# Mutating a nanobody against the transcriptional regulator MhqR

The target is the HTH-type transcriptional regulator MhqR from Candidatus Symbiothrix dinenymphae: MKNLPISLSIAMTMRAIEYAFRKSIHELSIDLPAESFGILMITYYQNDIIQQDIAGMVKKDKSAVLRQIDILEKRGLVQRMVDTCDRRKNFILITEDGKKFVNEVISKEKDLFDRLSQGVEAHEMVTFVKVLSLLKINAENI

The starting binder is a 113-residue nanobody: EVQLVESGGGVVQPGGSLRLSCVASRIIVRFNFWAWYRQTPGNQRDWLATIAIGDITIYADSVKGRFTVSRDNAKNTVYLQMNSLRPEDTALYYCRDSNFDYWGQGTLVTVSS

Co-folded model of the target and the binder:
Amino acid sequence: MKNLPISLSIAMTMRAIEYAFRKSIHELSIDLPAESFGILMITYYQNDIIQQDIAGMVKKDKSAVLRQIDILEKRGLVQRMVDTCDRRKNFILITEDGKKFVNEVISKEKDLFDRLSQGVEAHEMVTFVKVLSLLKINAENI
Amino acid sequence: EVQLVESGGGVVQPGGSLRLSCVASRIIVRFNFWAWYRQTPGNQRDWLATIAIGDITIYADSVKGRFTVSRDNAKNTVYLQMNSLRPEDTALYYCRDSNFDYWGQGTLVTVSS
Repeated sequence: MKNLPISLSIAMTMRAIEYAFRKSIHELSIDLPAESFGILMITYYQNDIIQQDIAGMVKKDKSAVLRQIDILEKRGLVQRMVDTCDRRKNFILITEDGKKFVNEVISKEKDLFDRLSQGVEAHEMVTFVKVLSLLKINAENI
Repeated sequence: EVQLVESGGGVVQPGGSLRLSCVASRIIVRFNFWAWYRQTPGNQRDWLATIAIGDITIYADSVKGRFTVSRDNAKNTVYLQMNSLRPEDTALYYCRDSNFDYWGQGTLVTVSS
């Protein structure tokens, strides 16, 4: 039995999962910094996203976000489009190549998750999601 | 910019029902965790309900069995159905995107005879 606090045990588990995921996606031909990848995922899942929205979502200063968007655009994974009604708005749109890359990553994540969840029953996973959610809610209310 | 707009609040008698709506702009409701909170004057916001990925729902004990959280992805909207309302449910009700920590402006619910 470990004497570690539960919060540290959670952190160590998440580190192990992150490492396994990085190994899994290393086989893909696109080498992308984690920060740029996070922004790409936002553009994949969200609609009508402008540069300001991304900065707010990732909690980073505007110049850092702009550099990461530049990386993605240079790699052909996103493109900028200026709003015809408000020229201060630069929409960040994922490209078809960007979608293809994200779909490959999602496929790798799915395969990894199947392996990570060996020995876990479906109802146990539902309970786990509820417990994680409650721990997060309680932490935010302190 | 990202906006969450709550509506559906109002005055209702004890035992009554209301459905609150939270319409999101520039955030797709389908992919995030959404929560409802309420606040009375001079107090912290109290968590009420969360709808997570896969439509897994979680409720505070104070509202379990009376409140139901749901979403309509086509309308990009999150709902809170409130049944069997009590005077102590009187509060300003907020929706929240828990992934990016965006909050709406709130909608007032008053339960009085």

Residues are numbered sequentially along each chain, not by an antibody scheme. All structures and binding effects here are computed predictions, so experiments might tell a different story.

The site on MhqR has two mostly helical parts. One runs from Ile42 to Lys59 and mixes the packing surfaces of Ile42, Tyr45 and Met57 with polar Gln46, Asn47, Asp48 and Asp53. The nanobody meets it mainly with CDR1 and CDR3. The other, from Val126 to Asn141, offers a hydrophobic strip to CDR2 and framework Trp47, while its Glu140 forms a salt bridge with binder Arg96.

## Mutant 1: F31L/F100E

The predicted effect of F31L/F100E is strongly negative. In the starting design, Phe31 in CDR1 rests against target Tyr45. Phe100 in CDR3 lies on target Ile42 and Met57, and its backbone hydrogen-bonds to target Lys59. The mutant cannot be placed reliably on the target.

Leucine lacks a flat aromatic face, and glutamate would bring a charge to a nonpolar patch. Either could be responsible, and neither is kept.

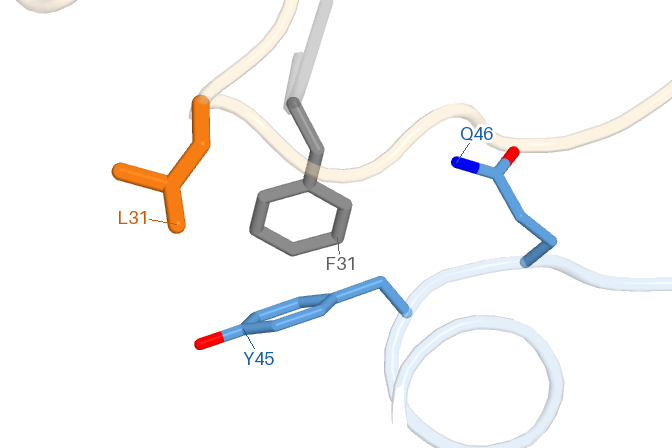
F31L, overlaid on the earlier pose near target Tyr45 and Gln46, with the old side chain gray, the new one orange and target residues blue. Throughout, dashed lines are the polar contacts of just the one model drawn; a bond that most other predictions lack is treated as absent in the text.

## Mutant 2: R30E

R30E reverses a charge in CDR1 and has a strongly negative predicted effect. Arg30 makes no steady contact with the target, yet the glutamate version has no dependable binding mode. The contacts do not explain this, though a change in loop shape or longer-range electrostatics is possible. The starting design stays.

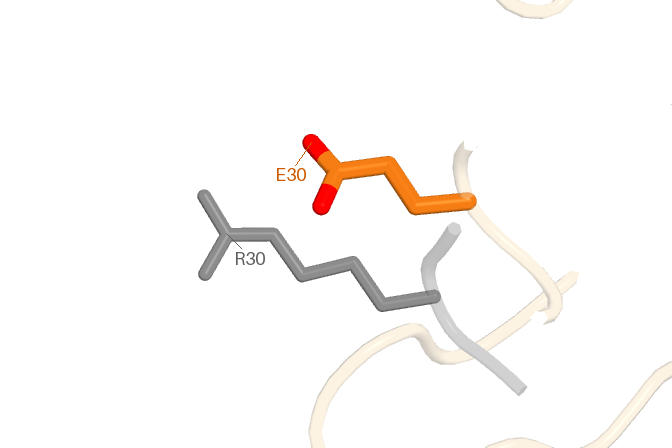
R30E, with no target residue close enough to be drawn.

## Mutant 3: I28N

For I28N, also in CDR1, the predicted effect is positive. Ile28 sits against target Gln46 and Asn47 and hydrogen-bonds to Gln46 through its backbone. Asn28 keeps the bond and gives up the packing. An amide probably suits this polar target loop better than a hydrocarbon does. This mutant becomes the best design so far.

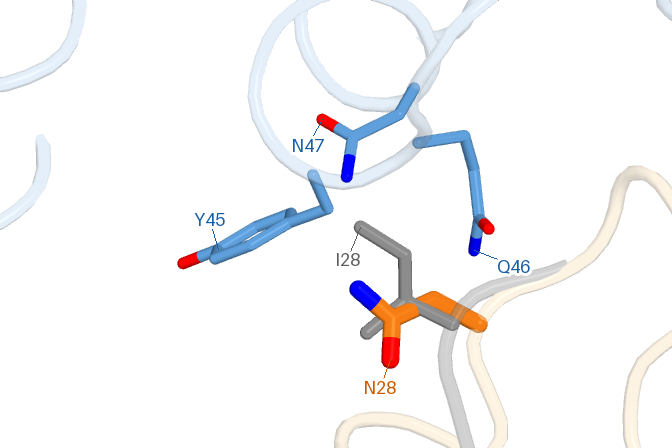
I28N beside target Tyr45, Gln46 and Asn47.

## Mutant 4: N28K

N28K is predicted to be about neutral. Lys28 retains the backbone hydrogen bond to target Gln46 and adds packing against Asn47, without a clear benefit. Since two quite different polar residues fare alike, polarity may matter more here than exact shape. Asn28 is retained.

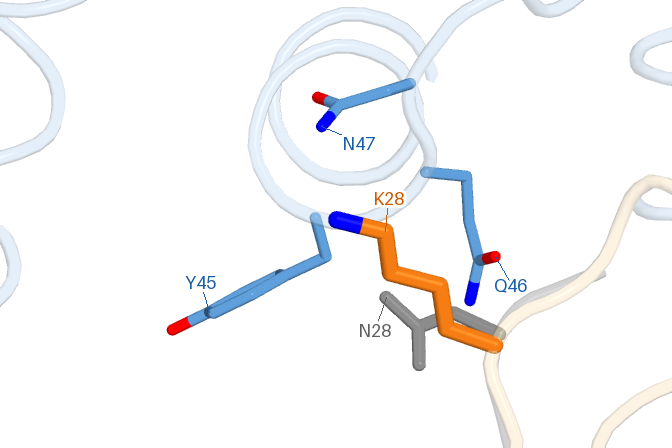
N28K beside target Tyr45, Gln46 and Asn47.

## Mutant 5: I56N

In CDR2, I56N has a large negative predicted effect. Ile56 nestles against target Val126 and Val129, and with asparagine no convincing complex emerges. The substitution that helped at position 28 here faces valine side chains, which offer an amide no hydrogen bonds to replace those it makes with water. That mismatch is the likely cost, and Ile56 stays.

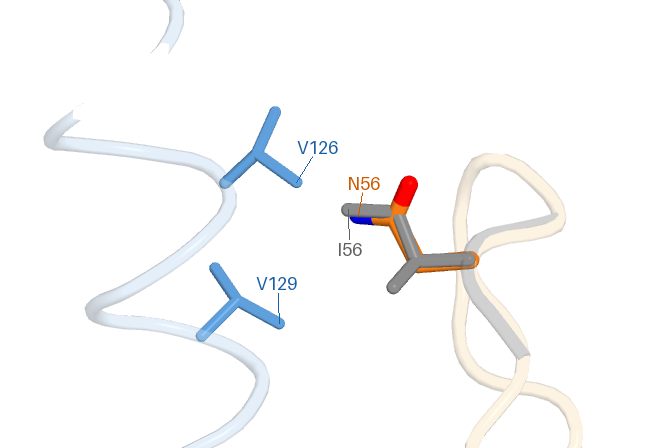
I56N, overlaid on the earlier pose, with target Val126 and Val129.

## Mutant 6: I53Q/S98D

Together, I53Q/S98D give a positive predicted effect. Position 53 in CDR2 has no steady target contact before or after, and position 98 in CDR3 only grazes target Lys136 as either serine or aspartate.

The contacts therefore leave the gain unexplained. Glutamine may suit an exposed position, and aspartate may be drawn to the lysine's charge, but neither can be credited alone. Both join Asn28 in the best design so far.

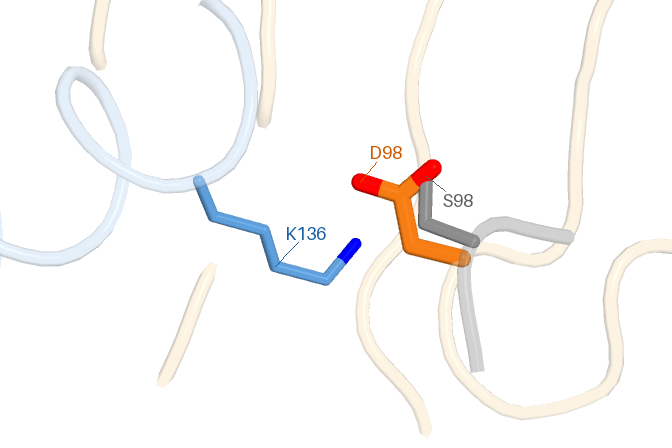
S98D near target Lys136.

## Mutant 7: N32F

The predicted effect of N32F is negative. Asn32 in CDR1, hydrogen-bonded to target Gln46 at the start, now only brushes it. Phe32 makes similarly light contact with target Tyr45 and Gln46, so the ring seems to add bulk without finding a snug fit. Elsewhere, binder Val2 gains packing and a backbone hydrogen bond with target Asp53, and binder Arg26 leans on target Asp48. Extra contacts need not mean a better design, and the mutation is dropped.

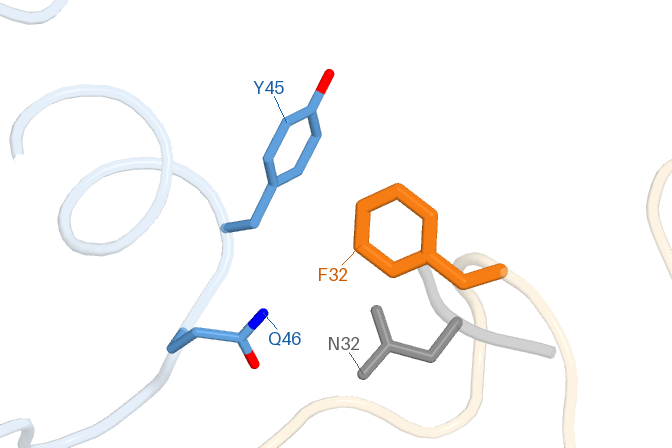
N32F near target Tyr45 and Gln46.

## Mutant 8: I58L/D98E

I58L/D98E pairs two conservative mutations, and the predicted effect is strongly negative. Ile58 in CDR2 fits against target Lys130 and Leu134, while binder Asp98 skims target Lys136. The mutant's position on the target is uncertain.

Leucine moves the side-chain branch point, which could spoil a close fit on the helix, and glutamate carries the charge farther out. Their effects cannot be separated, and both are discarded.

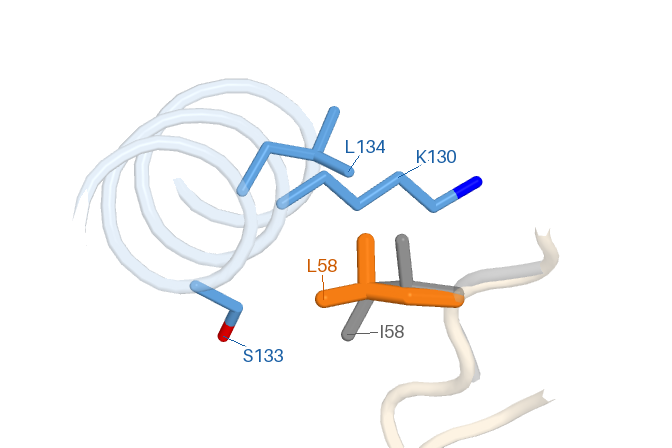
I58L, overlaid on the earlier pose, with target Lys130, Ser133 and Leu134.

## Mutant 9: I56Y/I58F

Putting two aromatic rings in CDR2 with I56Y/I58F has a strongly negative predicted effect. Ile56 reaches target Val126, Val129 and Lys130, whereas Tyr56 keeps only Val126. Phe58 holds on to target Lys130 but loses Leu134.

The changes spread across the interface. Binder Ile27 moves from target Met57 to Gln46, and binder Phe33 and Tyr37 pick up target Val129 and Ile137, respectively. The backbone hydrogen bonds from binder Asn28 to target Gln46 and from binder Phe100 to target Lys59 disappear. One or both rings are probably too bulky, shifting the whole nanobody. The isoleucines remain.

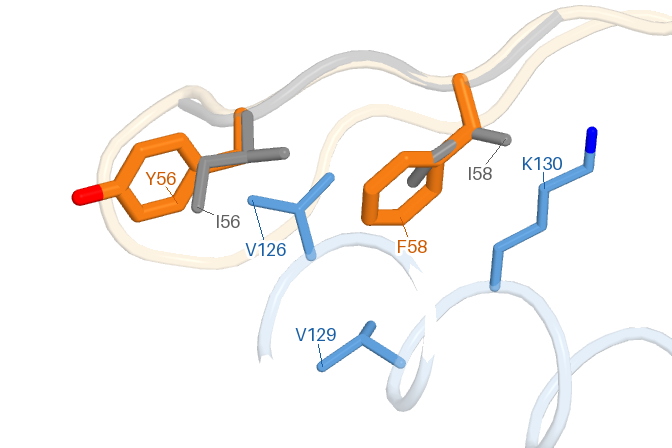
I56Y/I58F, with the old binder overlaid on the new pose, beside target Val126, Val129 and Lys130.

## Mutant 10: R26L/N28W

With R26L/N28W in CDR1, the predicted effect is sharply negative. In the best design so far, Arg26 forms a salt bridge with target Asp53 and a hydrogen bond to the backbone of target Asp48. Asn28 bonds to the backbone of target Tyr45 as well as to Gln46. No trustworthy bound arrangement is found for the mutant.

Leucine cannot reproduce arginine's polar interactions, and tryptophan may crowd the target loop. The blame could lie with either or both, and neither is carried forward.

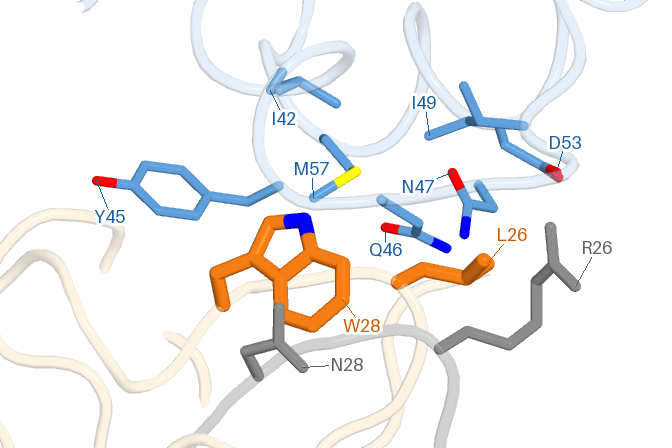
R26L/N28W among target residues including Tyr45, Gln46, Asn47 and Asp53.

## Mutant 11: F31D

F31D produces a large negative predicted effect. Phe31 normally lies against target Tyr45, and the aspartate mutant has no well-defined placement. A small, charged side chain is presumably a poor partner for the tyrosine ring. This single mutation supports a role for Phe31 that mutant 1 could not isolate, and the phenylalanine stays.

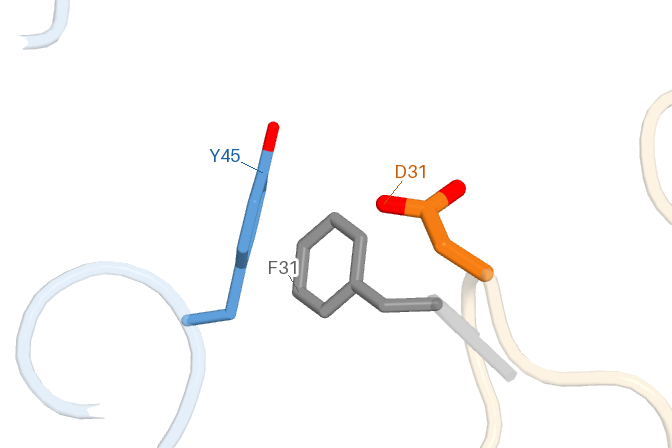
F31D, overlaid on the earlier pose, beside target Tyr45.

## Mutant 12: R26Y

For R26Y, the predicted effect is negative. Tyr26 rests on target Asp48 but loses arginine's hydrogen bond to that residue's backbone and its salt bridge to target Asp53. A new backbone hydrogen bond from binder Asp98 to target Lys136 does not make up the difference. This acidic patch appears to prefer a positive charge, so Arg26 is kept.

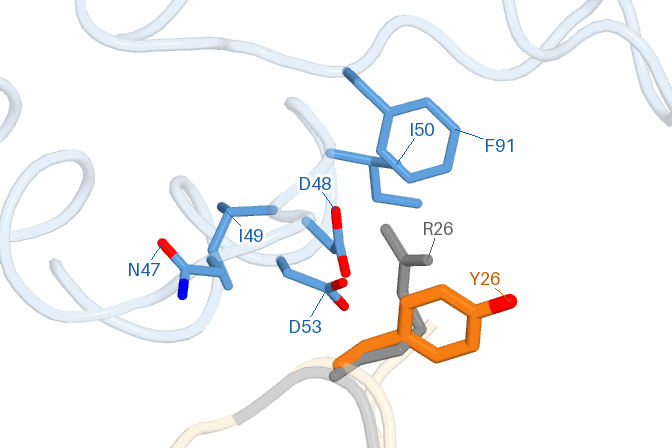
R26Y among target residues including Asp48, Ile50 and Asp53.

## Mutant 13: I27R/D98S

I27R/D98S, which restores the original serine at position 98, has a negative predicted effect. Arg27 in CDR1 keeps isoleucine's contact with target Met57 and adds a backbone hydrogen bond to target Asn47. Ser98, like aspartate, only just reaches target Lys136.

Binder Gln3 and Asn32 gain hydrogen bonds to target Asp53 and Gln46, respectively. However, binder Arg26 trades its bond to target Asp48 for packing, and binder Phe100 loses its bond to target Lys59. The rearrangement or the lost negative charge might explain the decline. Ile27 and Asp98 stay.

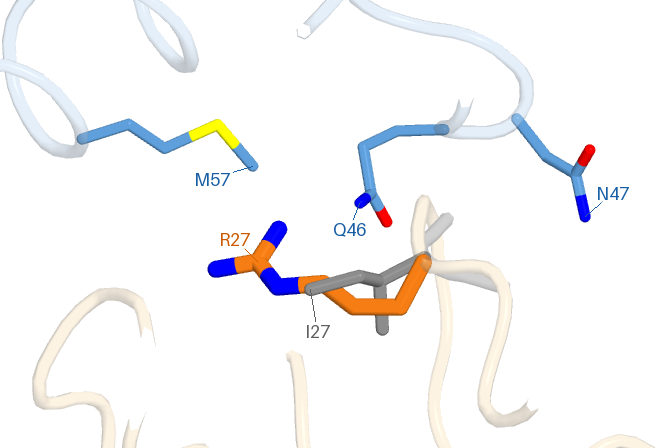
I27R near target Gln46, Asn47 and Met57.

## Mutant 14: G54L

The predicted effect of G54L in CDR2 is positive. Gly54 has no steady target contact, while Leu54 lightly touches target Val129, and neighboring binder Gln53 now settles against that same valine. Because leucine's own contact is slight, it may help by shaping the loop toward the hydrophobic strip. Leu54 enters the best design so far.

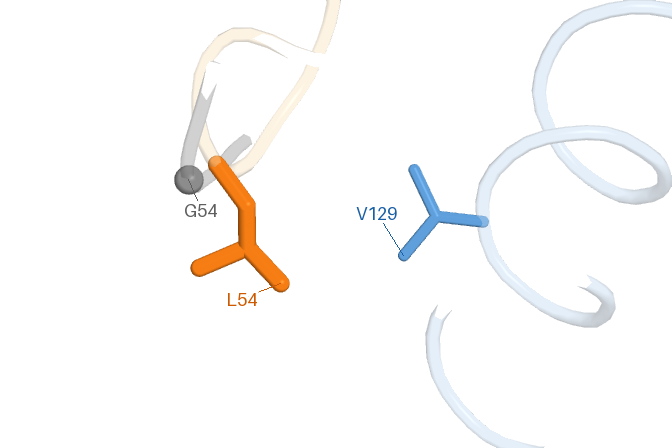
G54L near target Val129.

## Mutant 15: F100L

F100L has a strongly negative predicted effect. Phe100 covers target Ile42 and Met57 while its backbone bonds to target Lys59, and the leucine mutant yields no reliable complex. Leucine is also nonpolar and has the same backbone, so the size and flat shape of the ring are probably what count. Phe100 is retained.

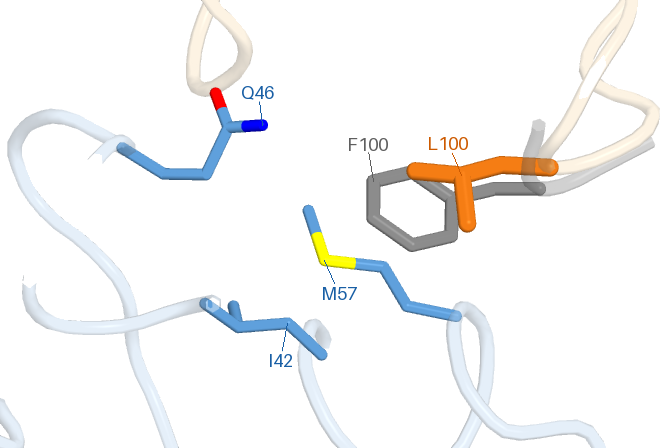
F100L beside target Ile42, Gln46 and Met57.

## The resulting design and what MhqR wants

The best design overall is mutant 14, carrying I28N/I53Q/G54L/S98D: EVQLVESGGGVVQPGGSLRLSCVASRINVRFNFWAWYRQTPGNQRDWLATIAQLDITIYADSVKGRFTVSRDNAKNTVYLQMNSLRPEDTALYYCRDDNFDYWGQGTLVTVSS

Relative to the start, the combined predicted effect is strongly positive, although confidence in the modelled interface is only moderate.

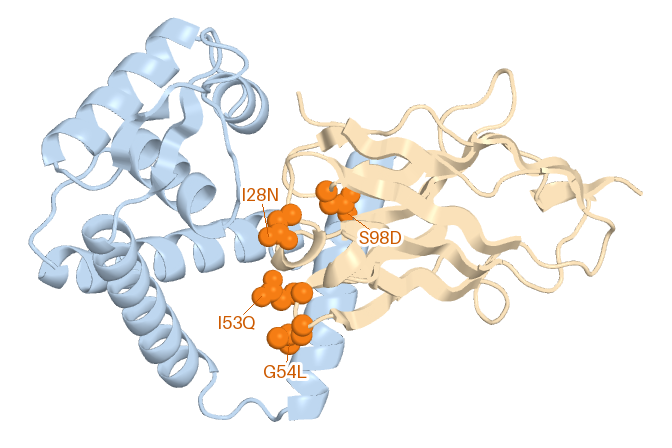
The final complex, with the target pale blue, the binder pale orange and the side chains of I28N/I53Q/G54L/S98D as orange spheres.

The predictions favor keeping the central contacts and adjusting their edges. On one side, that means aromatic binder Phe31 against target Tyr45, aromatic Phe100 against target Ile42 and Met57, and positively charged Arg26 beside target Asp53. On the other, it means compact, branched hydrophobic residues, binder Ile56 and Ile58, along the helix from target Val126 to Leu134. Binder Trp47, Arg96 and Tyr102 also make contacts, but no mutant tests them.

At the edges, the predictions favor a polar residue at binder position 28, leucine over glycine at 54, and Gln53 with Asp98 as a pair. They disfavor removing either central phenylalanine ring, placing asparagine at 56, enlarging 56 and 58 together, or putting phenylalanine at 32. They also warn against replacing Arg26 with an uncharged residue, and against reversing the charge of Arg30, even though it has no steady contact with the target.